Edits to a minibinder against the sorting nexin-15 PX domain

The target was the PX domain of mouse sorting nexin-15.

Target sequence: MSRQAKDDFLRHYTVSDPRTHPKGYTEYKVTAQFISKKDPEDIKEVVVWKRYSDFRKLHGDLAYTHRNLFRRLEEFPAFPRAQVFGRFEASVIEERRKGAEDLLRFTVPIPALNNSPQLKEFFRGGEVTR

Starting minibinder sequence: QLFAYLSPKEQKLYLSDAGKAAIYMERRNSPDFKRFKKENPGLSSAEFFEAFTQFIMEKRAKEQQ

Modelled complex:
Amino acid sequence: MSRQAKDDFLRHYTVSDPRTHPKGYTEYKVTAQFISKKDPEDIKEVVVWKRYSDFRKLHGDLAYTHRNLFRRLEEFPAFPRAQVFGRFEASVIEERRKGAEDLLRFTVPIPALNNSPQLKEFFRGGEVTR
Amino acid sequence: QLFAYLSPKEQKLYLSDAGKAAIYMERRNSPDFKRFKKENPGLSSAEFFEAFTQFIMEKRAKEQQ
């Protein structure tokens, strides 16, 4: 993640391509996209693979930051609760995918969340592409 | 009016930078984008994201009729 002027790029997040690991958890492809306002064809991507527990931790960290700054936790997006039974059902996998995507997209217009150390750490080591 | 078919929350989203980015990333490899470029030659980079968002939202409005 560059420290360049952030007003030069639009940010977009997608969560996609769920896959079940042999050890019994689902991983999701998490893509951060940075689109140059000066050249729409100049798009940089950072990709990480993350599981439900990674998103649950991120959600908690960002909720804490949001509450401390805005004192209105009720406006912060909910995140699907942990569950063991049914976690491989397509509906649960999709619910978690959408919850993760909604969480990430919520951060974009909020500088304190968008620039948080926790969000930067979440993408640390990600594959950078064009 | 132009976006009367959208809730106020949806209108705020699609007029934001986050919404413009989402529309662009979703549609940039689509026939809509190819038609947009053909119909809008010479747009500056400063005008591009706003204009493309408007183009998609107008198309959606016609599809609601």

All structures and outcomes below were predicted by a model, not measured, and real binding may differ.

The first mutant changed binder arginine 28 to glycine and phenylalanine 48 to tyrosine. In the starting design, which served as the parent, loop residue Arg28 lay against target Ile43, and Phe48 in helix 3 met target Pro40. Predicted binding was greatly reduced, and the parent was kept. The model could not place the mutant reliably. Glycine may have removed a contact and loosened the loop, but the two edits were not separated.

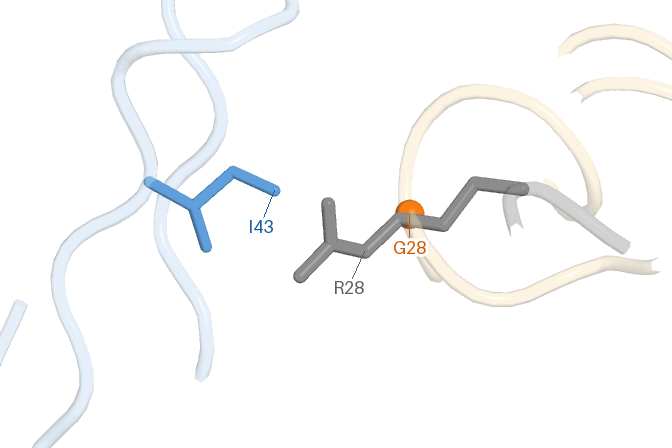
Arginine 28 to glycine, overlaid on the parent's pose, with the old residue gray, the new one orange and target Ile43 blue. Here and below, any dashes link polar atoms that lie close in one sampled model; the text counts only contacts that most of the models share.

Next, binder glutamate 26 was changed to aspartate, at a helix 1 position with no consistent target contact. The modelled interface improved greatly, and this mutant became the parent. Asp26 formed a hydrogen bond with target His12 and a salt bridge with target Arg105. The binder shifted, bringing its Tyr5 to target Phe70 and its Tyr14 to target Pro109 and Pro111, while its Ser45 and Phe48 left target Lys38 and Pro40, respectively. The gain probably reflected both the polar pairing and the new seating.

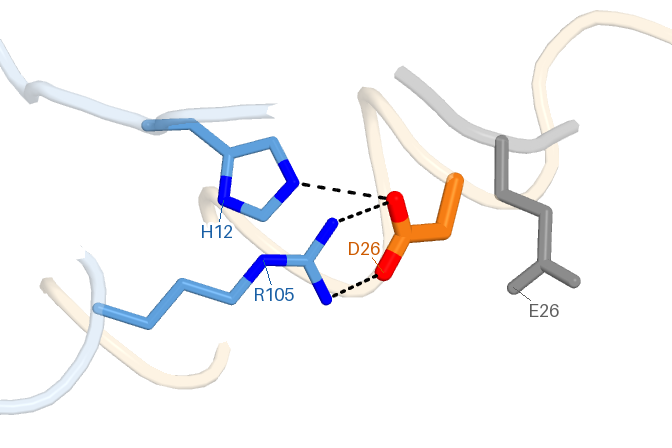
Glutamate 26 to aspartate, with target His12 and Arg105.

Binder tyrosine 14, the helix 1 residue now resting on target Pro109 and Pro111, was changed to asparagine. The mutant underperformed badly in silico and had no dependable bound position. A small polar amide was presumably a poor cover for the nonpolar proline rings.

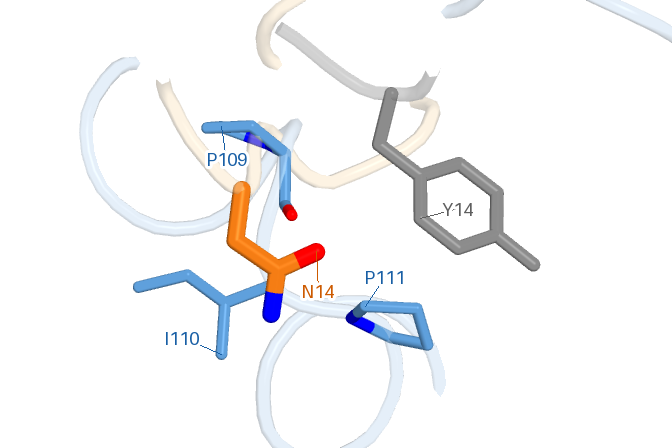
Tyrosine 14 to asparagine, overlaid on the parent's pose, with target Pro109, Ile110 and Pro111.

Another mutant combined alanine 4 to glycine with aspartate 17 to glutamate. Binder Ala4, in a loop, grazed target Phe70, while Asp17 in helix 1 touched target Leu10 and formed a salt bridge with target Lys37. Predicted binding was improved, and both edits were carried forward. Glu17 kept the same partners, and Gly4 brushed target Leu69 and Phe70. The longer acid may have reached the lysine more comfortably, although neither edit could be credited alone.

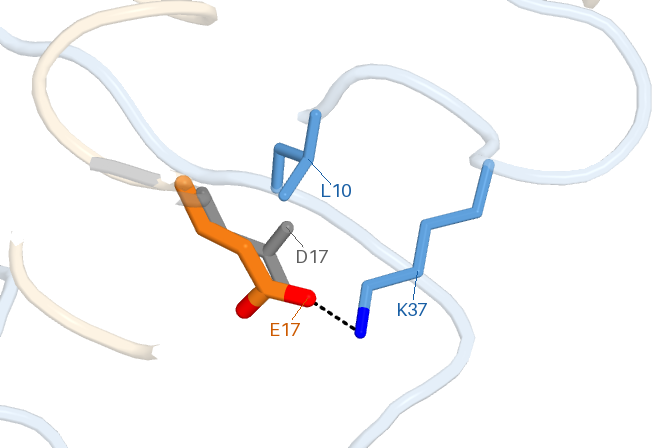
Aspartate 17 to glutamate, with target Leu10 and Lys37.

In binder helix 1, leucine 15 was changed to valine and alanine 18 to phenylalanine. Both original residues touched target Pro109, and Ala18 also met target Val108. The modelled interface deteriorated sharply. Val15 had no lasting contact, and Phe18 lay against target His12 and Arg105, both of which binder Asp26 lost. In the shifted pose, binder Leu2 and Tyr5 found new partners, but Tyr14 left target Pro111. The ring may have been too large for the alanine's site and displaced the aspartate.

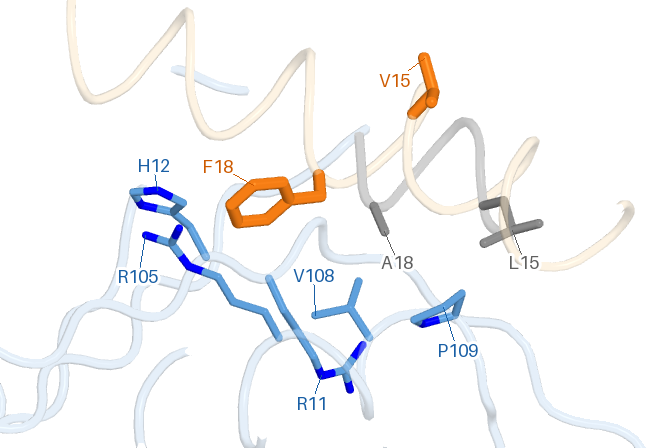
Alanine 18 to phenylalanine and leucine 15 to valine, with target Arg11, His12, Arg105, Val108 and Pro109.

The next edits were phenylalanine 3 to isoleucine and alanine 21 to phenylalanine. Binder Phe3, in a loop, skimmed target Leu69, and Ala21 in helix 1 sat against target Leu10. By the model, this mutant was less likely to bind. Ile3 had no regular partner, while Phe21 reached target Leu10, Arg11, His12, Gln33 and Ile35 in a different pose. Added bulk perhaps kept the helix from seating closely, despite the ring's wider reach.

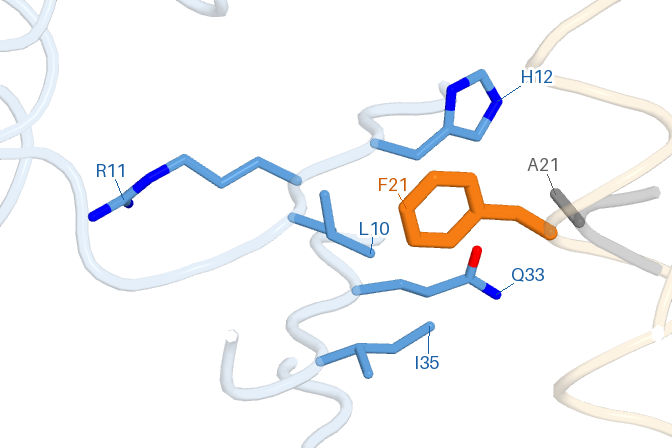
Alanine 21 to phenylalanine, with the parent overlaid on the new pose beside target Leu10, Arg11, His12, Gln33 and Ile35.

Leucine 6 to methionine was then paired with phenylalanine 49 to glutamine. Binder loop residue Leu6 lightly touched target Pro109 and Pro111, and Phe49 in helix 3 rested on target Leu10 and Pro40. The pair was predicted to destabilize the complex severely, and no reliable pose emerged. Placing a polar amide on a nonpolar patch was a plausible cause, though the methionine may have contributed.

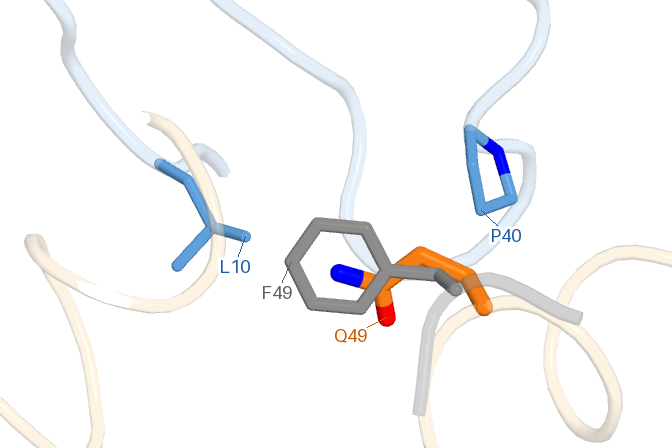
Phenylalanine 49 to glutamine, with target Leu10 and Pro40.

Binder alanine 46, in helix 3 at the fringe of target Lys37, Lys38 and Pro40, was changed to glutamate. Predicted binding fell steeply. Despite the nearby lysines, Glu46 found no consistent partner. The binder shifted, its Ser45 regaining target Lys38 while its Tyr14, Leu15 and Ala18 lost contacts at target Pro109 and Pro111. The larger, charged side chain may not have fitted the parent's arrangement.

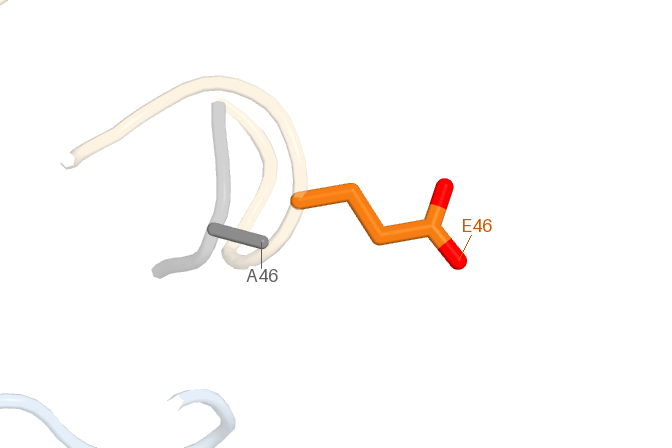
Alanine 46 to glutamate, with the parent overlaid on the new pose and no target residue near enough to draw.

One mutant carried serine 16 to glutamate, arginine 27 to asparagine and lysine 37 to arginine. Binder Ser16 and Arg27, in helix 1, had no sustained target contact, whereas binder Lys37 in helix 2 formed a salt bridge with target Glu41. It outperformed the parent in silico and replaced it. Arg37 kept the salt bridge, and Glu16 and Asn27 remained without regular partners, so the contacts did not explain the gain.

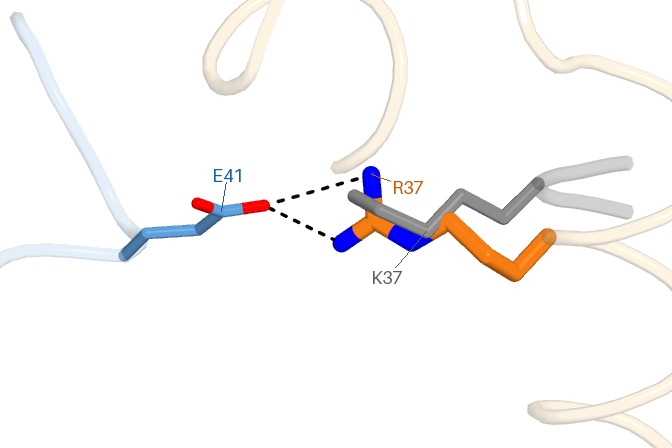
Binder lysine 37 to arginine, with target Glu41.

Binder methionine 25, which extended from helix 1 to target His12, Gln33, Ile35 and Ile43, was changed to isoleucine. The model rated the mutant far less likely to bind. Ile25 touched the same residues, but binder Asp26 lost its salt bridge to target Arg105. A side chain branched near the backbone probably fitted the target's strands less well than flexible methionine and disturbed its neighbor.

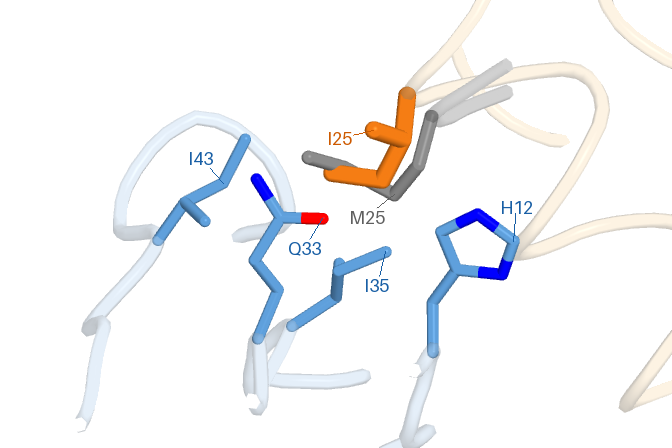
Methionine 25 to isoleucine, with target His12, Gln33, Ile35 and Ile43.

Also in helix 1, alanine 22 to glutamate was combined with aspartate 26 to asparagine. Binder Ala22 grazed target His12, while Asp26 bonded to that histidine and to target Arg105. A large deterioration of the modelled interface followed. Glu22 leaned on the histidine, Asn26 held neither partner, and the binder slid, losing contacts at target Pro109 and Pro111. Neutral asparagine could not form the salt bridge, a likely cost, although crowding by Glu22 was also possible.

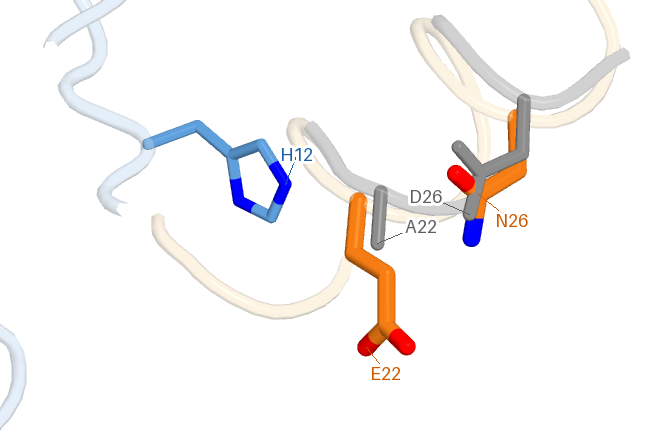
Aspartate 26 to asparagine and alanine 22 to glutamate, with the parent overlaid on the new pose beside target His12.

Binder arginine 28, still against target Ile43, was changed to phenylalanine. This edit was predicted to destabilize the complex greatly, leaving the binder's placement uncertain. Although a ring can suit an isoleucine neighbor, this loop may have needed arginine's flexible reach or its charge, both also absent from the earlier glycine mutant.

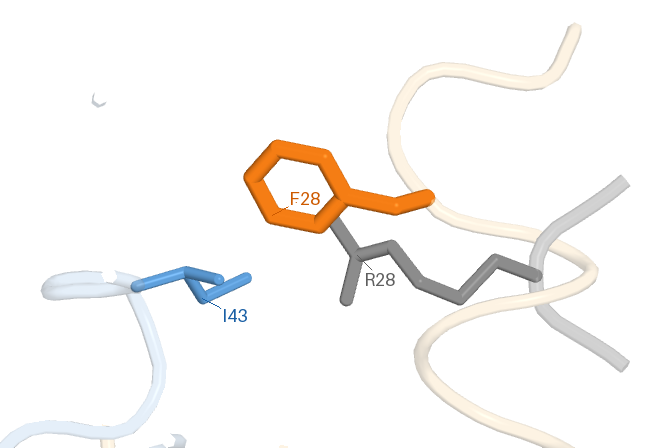
Arginine 28 to phenylalanine, with target Ile43.

Phenylalanine 49 to alanine was tested alone, at the binder position covering target Leu10 and Pro40. The mutant underperformed by a wide margin in silico, and the model found no convincing way to dock it. A methyl group was probably too small to span those nonpolar residues.

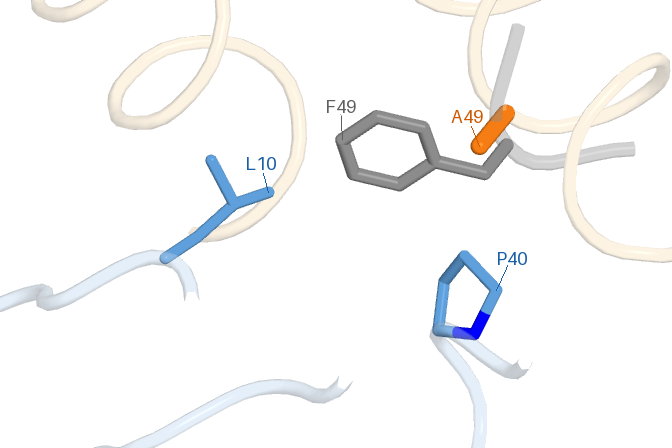
Phenylalanine 49 to alanine, with target Leu10 and Pro40.

Binder leucine 15, beside target Pro109, was changed to glutamate. Predicted binding was essentially unchanged, and the parent was retained. Glu15 still touched the proline, perhaps through its methylene groups, with the charge facing solvent.

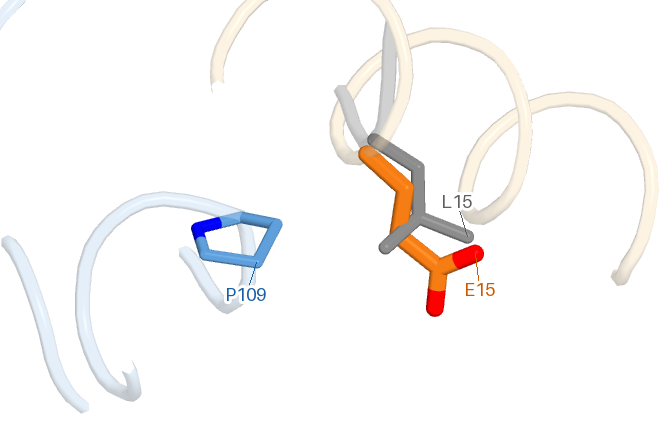
Leucine 15 to glutamate, with target Pro109.

A further mutant joined tyrosine 24 to phenylalanine, serine 45 to alanine and phenylalanine 49 to isoleucine. Binder Tyr24 in helix 1 touched target Ile35 and Pro40 and hydrogen bonded to the proline's backbone. Binder Ser45 in helix 3 hydrogen bonded to target Asp39 and the backbone of target Glu41, and Phe49 covered target Leu10 and Pro40. The modelled interface deteriorated severely. All the new residues touched target Pro40, but the hydrogen bonds were gone, Ile49 traded target Leu10 for target Lys37, and the pose shifted. Losing either the hydroxyls or the ring at 49 could have been responsible.

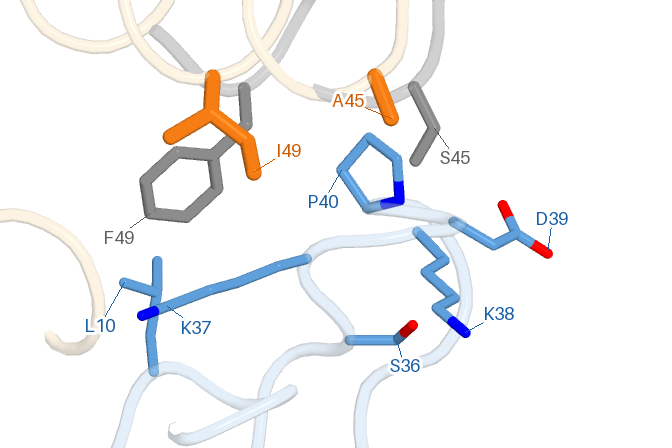
Serine 45 to alanine and phenylalanine 49 to isoleucine, with the parent overlaid on the new pose beside target Leu10 and Ser36 through Pro40.

Binder phenylalanine 49, over target Leu10 and Pro40, was then changed to methionine. Binding became much less likely, by the model. Met49 kept both partners, and binder Tyr5 gained contact with target Phe70, so contacts alone did not explain the loss. Together with the other substitutions here, the result suggested a preference for a broad, rigid ring.

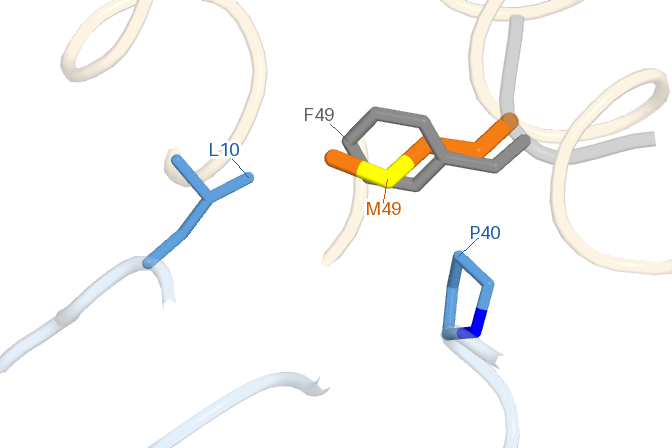
Phenylalanine 49 to methionine, with target Leu10 and Pro40.

Alanine 22 to histidine was tested with methionine 25 to serine. Binder Ala22 only brushed target His12, whereas Met25 lay across target His12, Gln33, Ile35 and Ile43. Predicted binding was sharply reduced, and no trustworthy pose remained. Serine probably left this surface uncovered, though the added histidine may also have crowded it.

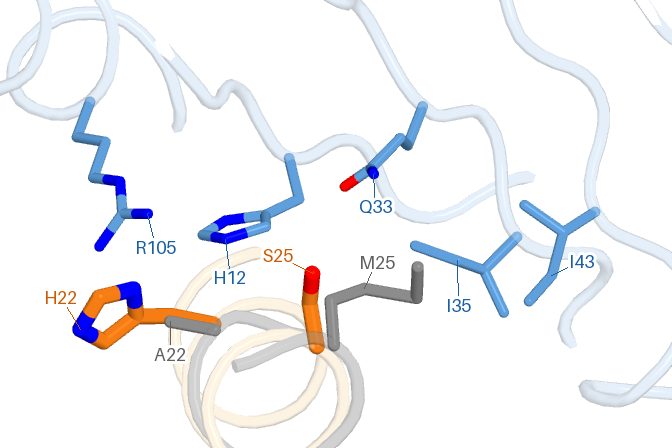
Methionine 25 to serine and alanine 22 to histidine, overlaid on the parent's pose, with target His12, Gln33, Ile35, Ile43 and Arg105.

Tyrosine 14 to leucine was combined with aspartate 26 to glutamate. Binder Tyr14 covered target Pro109 and Pro111, and Asp26 engaged target His12 and Arg105. The mutant performed about as well as the parent in silico and was not adopted. Leu14 kept both prolines, and Glu26 kept the salt bridge without the hydrogen bond. Unless the edits offset each other, leucine sufficed at 14 and either acid could serve at 26 in this background.

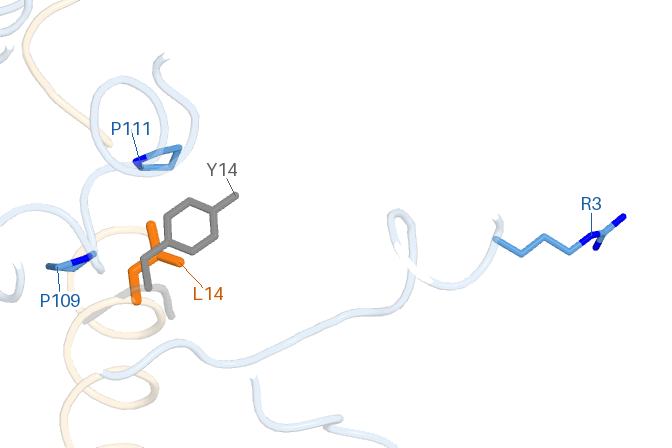
Tyrosine 14 to leucine, with target Arg3, Pro109 and Pro111.

The best design carried alanine 4 to glycine, serine 16 to glutamate, aspartate 17 to glutamate, glutamate 26 to aspartate, arginine 27 to asparagine and lysine 37 to arginine. It far outperformed the starting design in silico, and its interface was predicted with confidence.

Final sequence: QLFGYLSPKEQKLYLEEAGKAAIYMDNRNSPDFKRFRKENPGLSSAEFFEAFTQFIMEKRAKEQQ

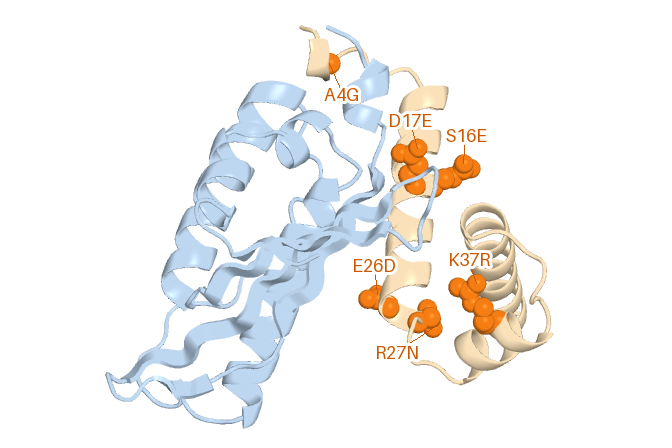
The final complex, with the target pale blue, the binder pale orange and side chains that differ from the start as orange spheres.

Overall, the predictions favored a binder that covered target Leu10, Ile35, Pro40 and Ile43 with well-matched side chains: an aromatic ring at binder position 49, unbranched methionine at 25, arginine at 28 and probably tyrosine at 24. Target Pro109 and Pro111 suited a sizable, largely nonpolar residue at binder position 14, while position 15 tolerated glutamate. Around these patches, the favored designs placed an acid at 26 toward target Arg105, another at 17 toward target Lys37, a base at 37 toward target Glu41 and a hydroxyl at 45 toward target Asp39.

The predictions disfavored asparagine at binder position 14, glutamate at 46, branching at 25 and every tested replacement at 28 and 49. On the weaker evidence of combined edits, they also argued against enlarging the alanines at 18, 21 and 22, neutralizing 26 or removing the hydroxyls at 24 and 45.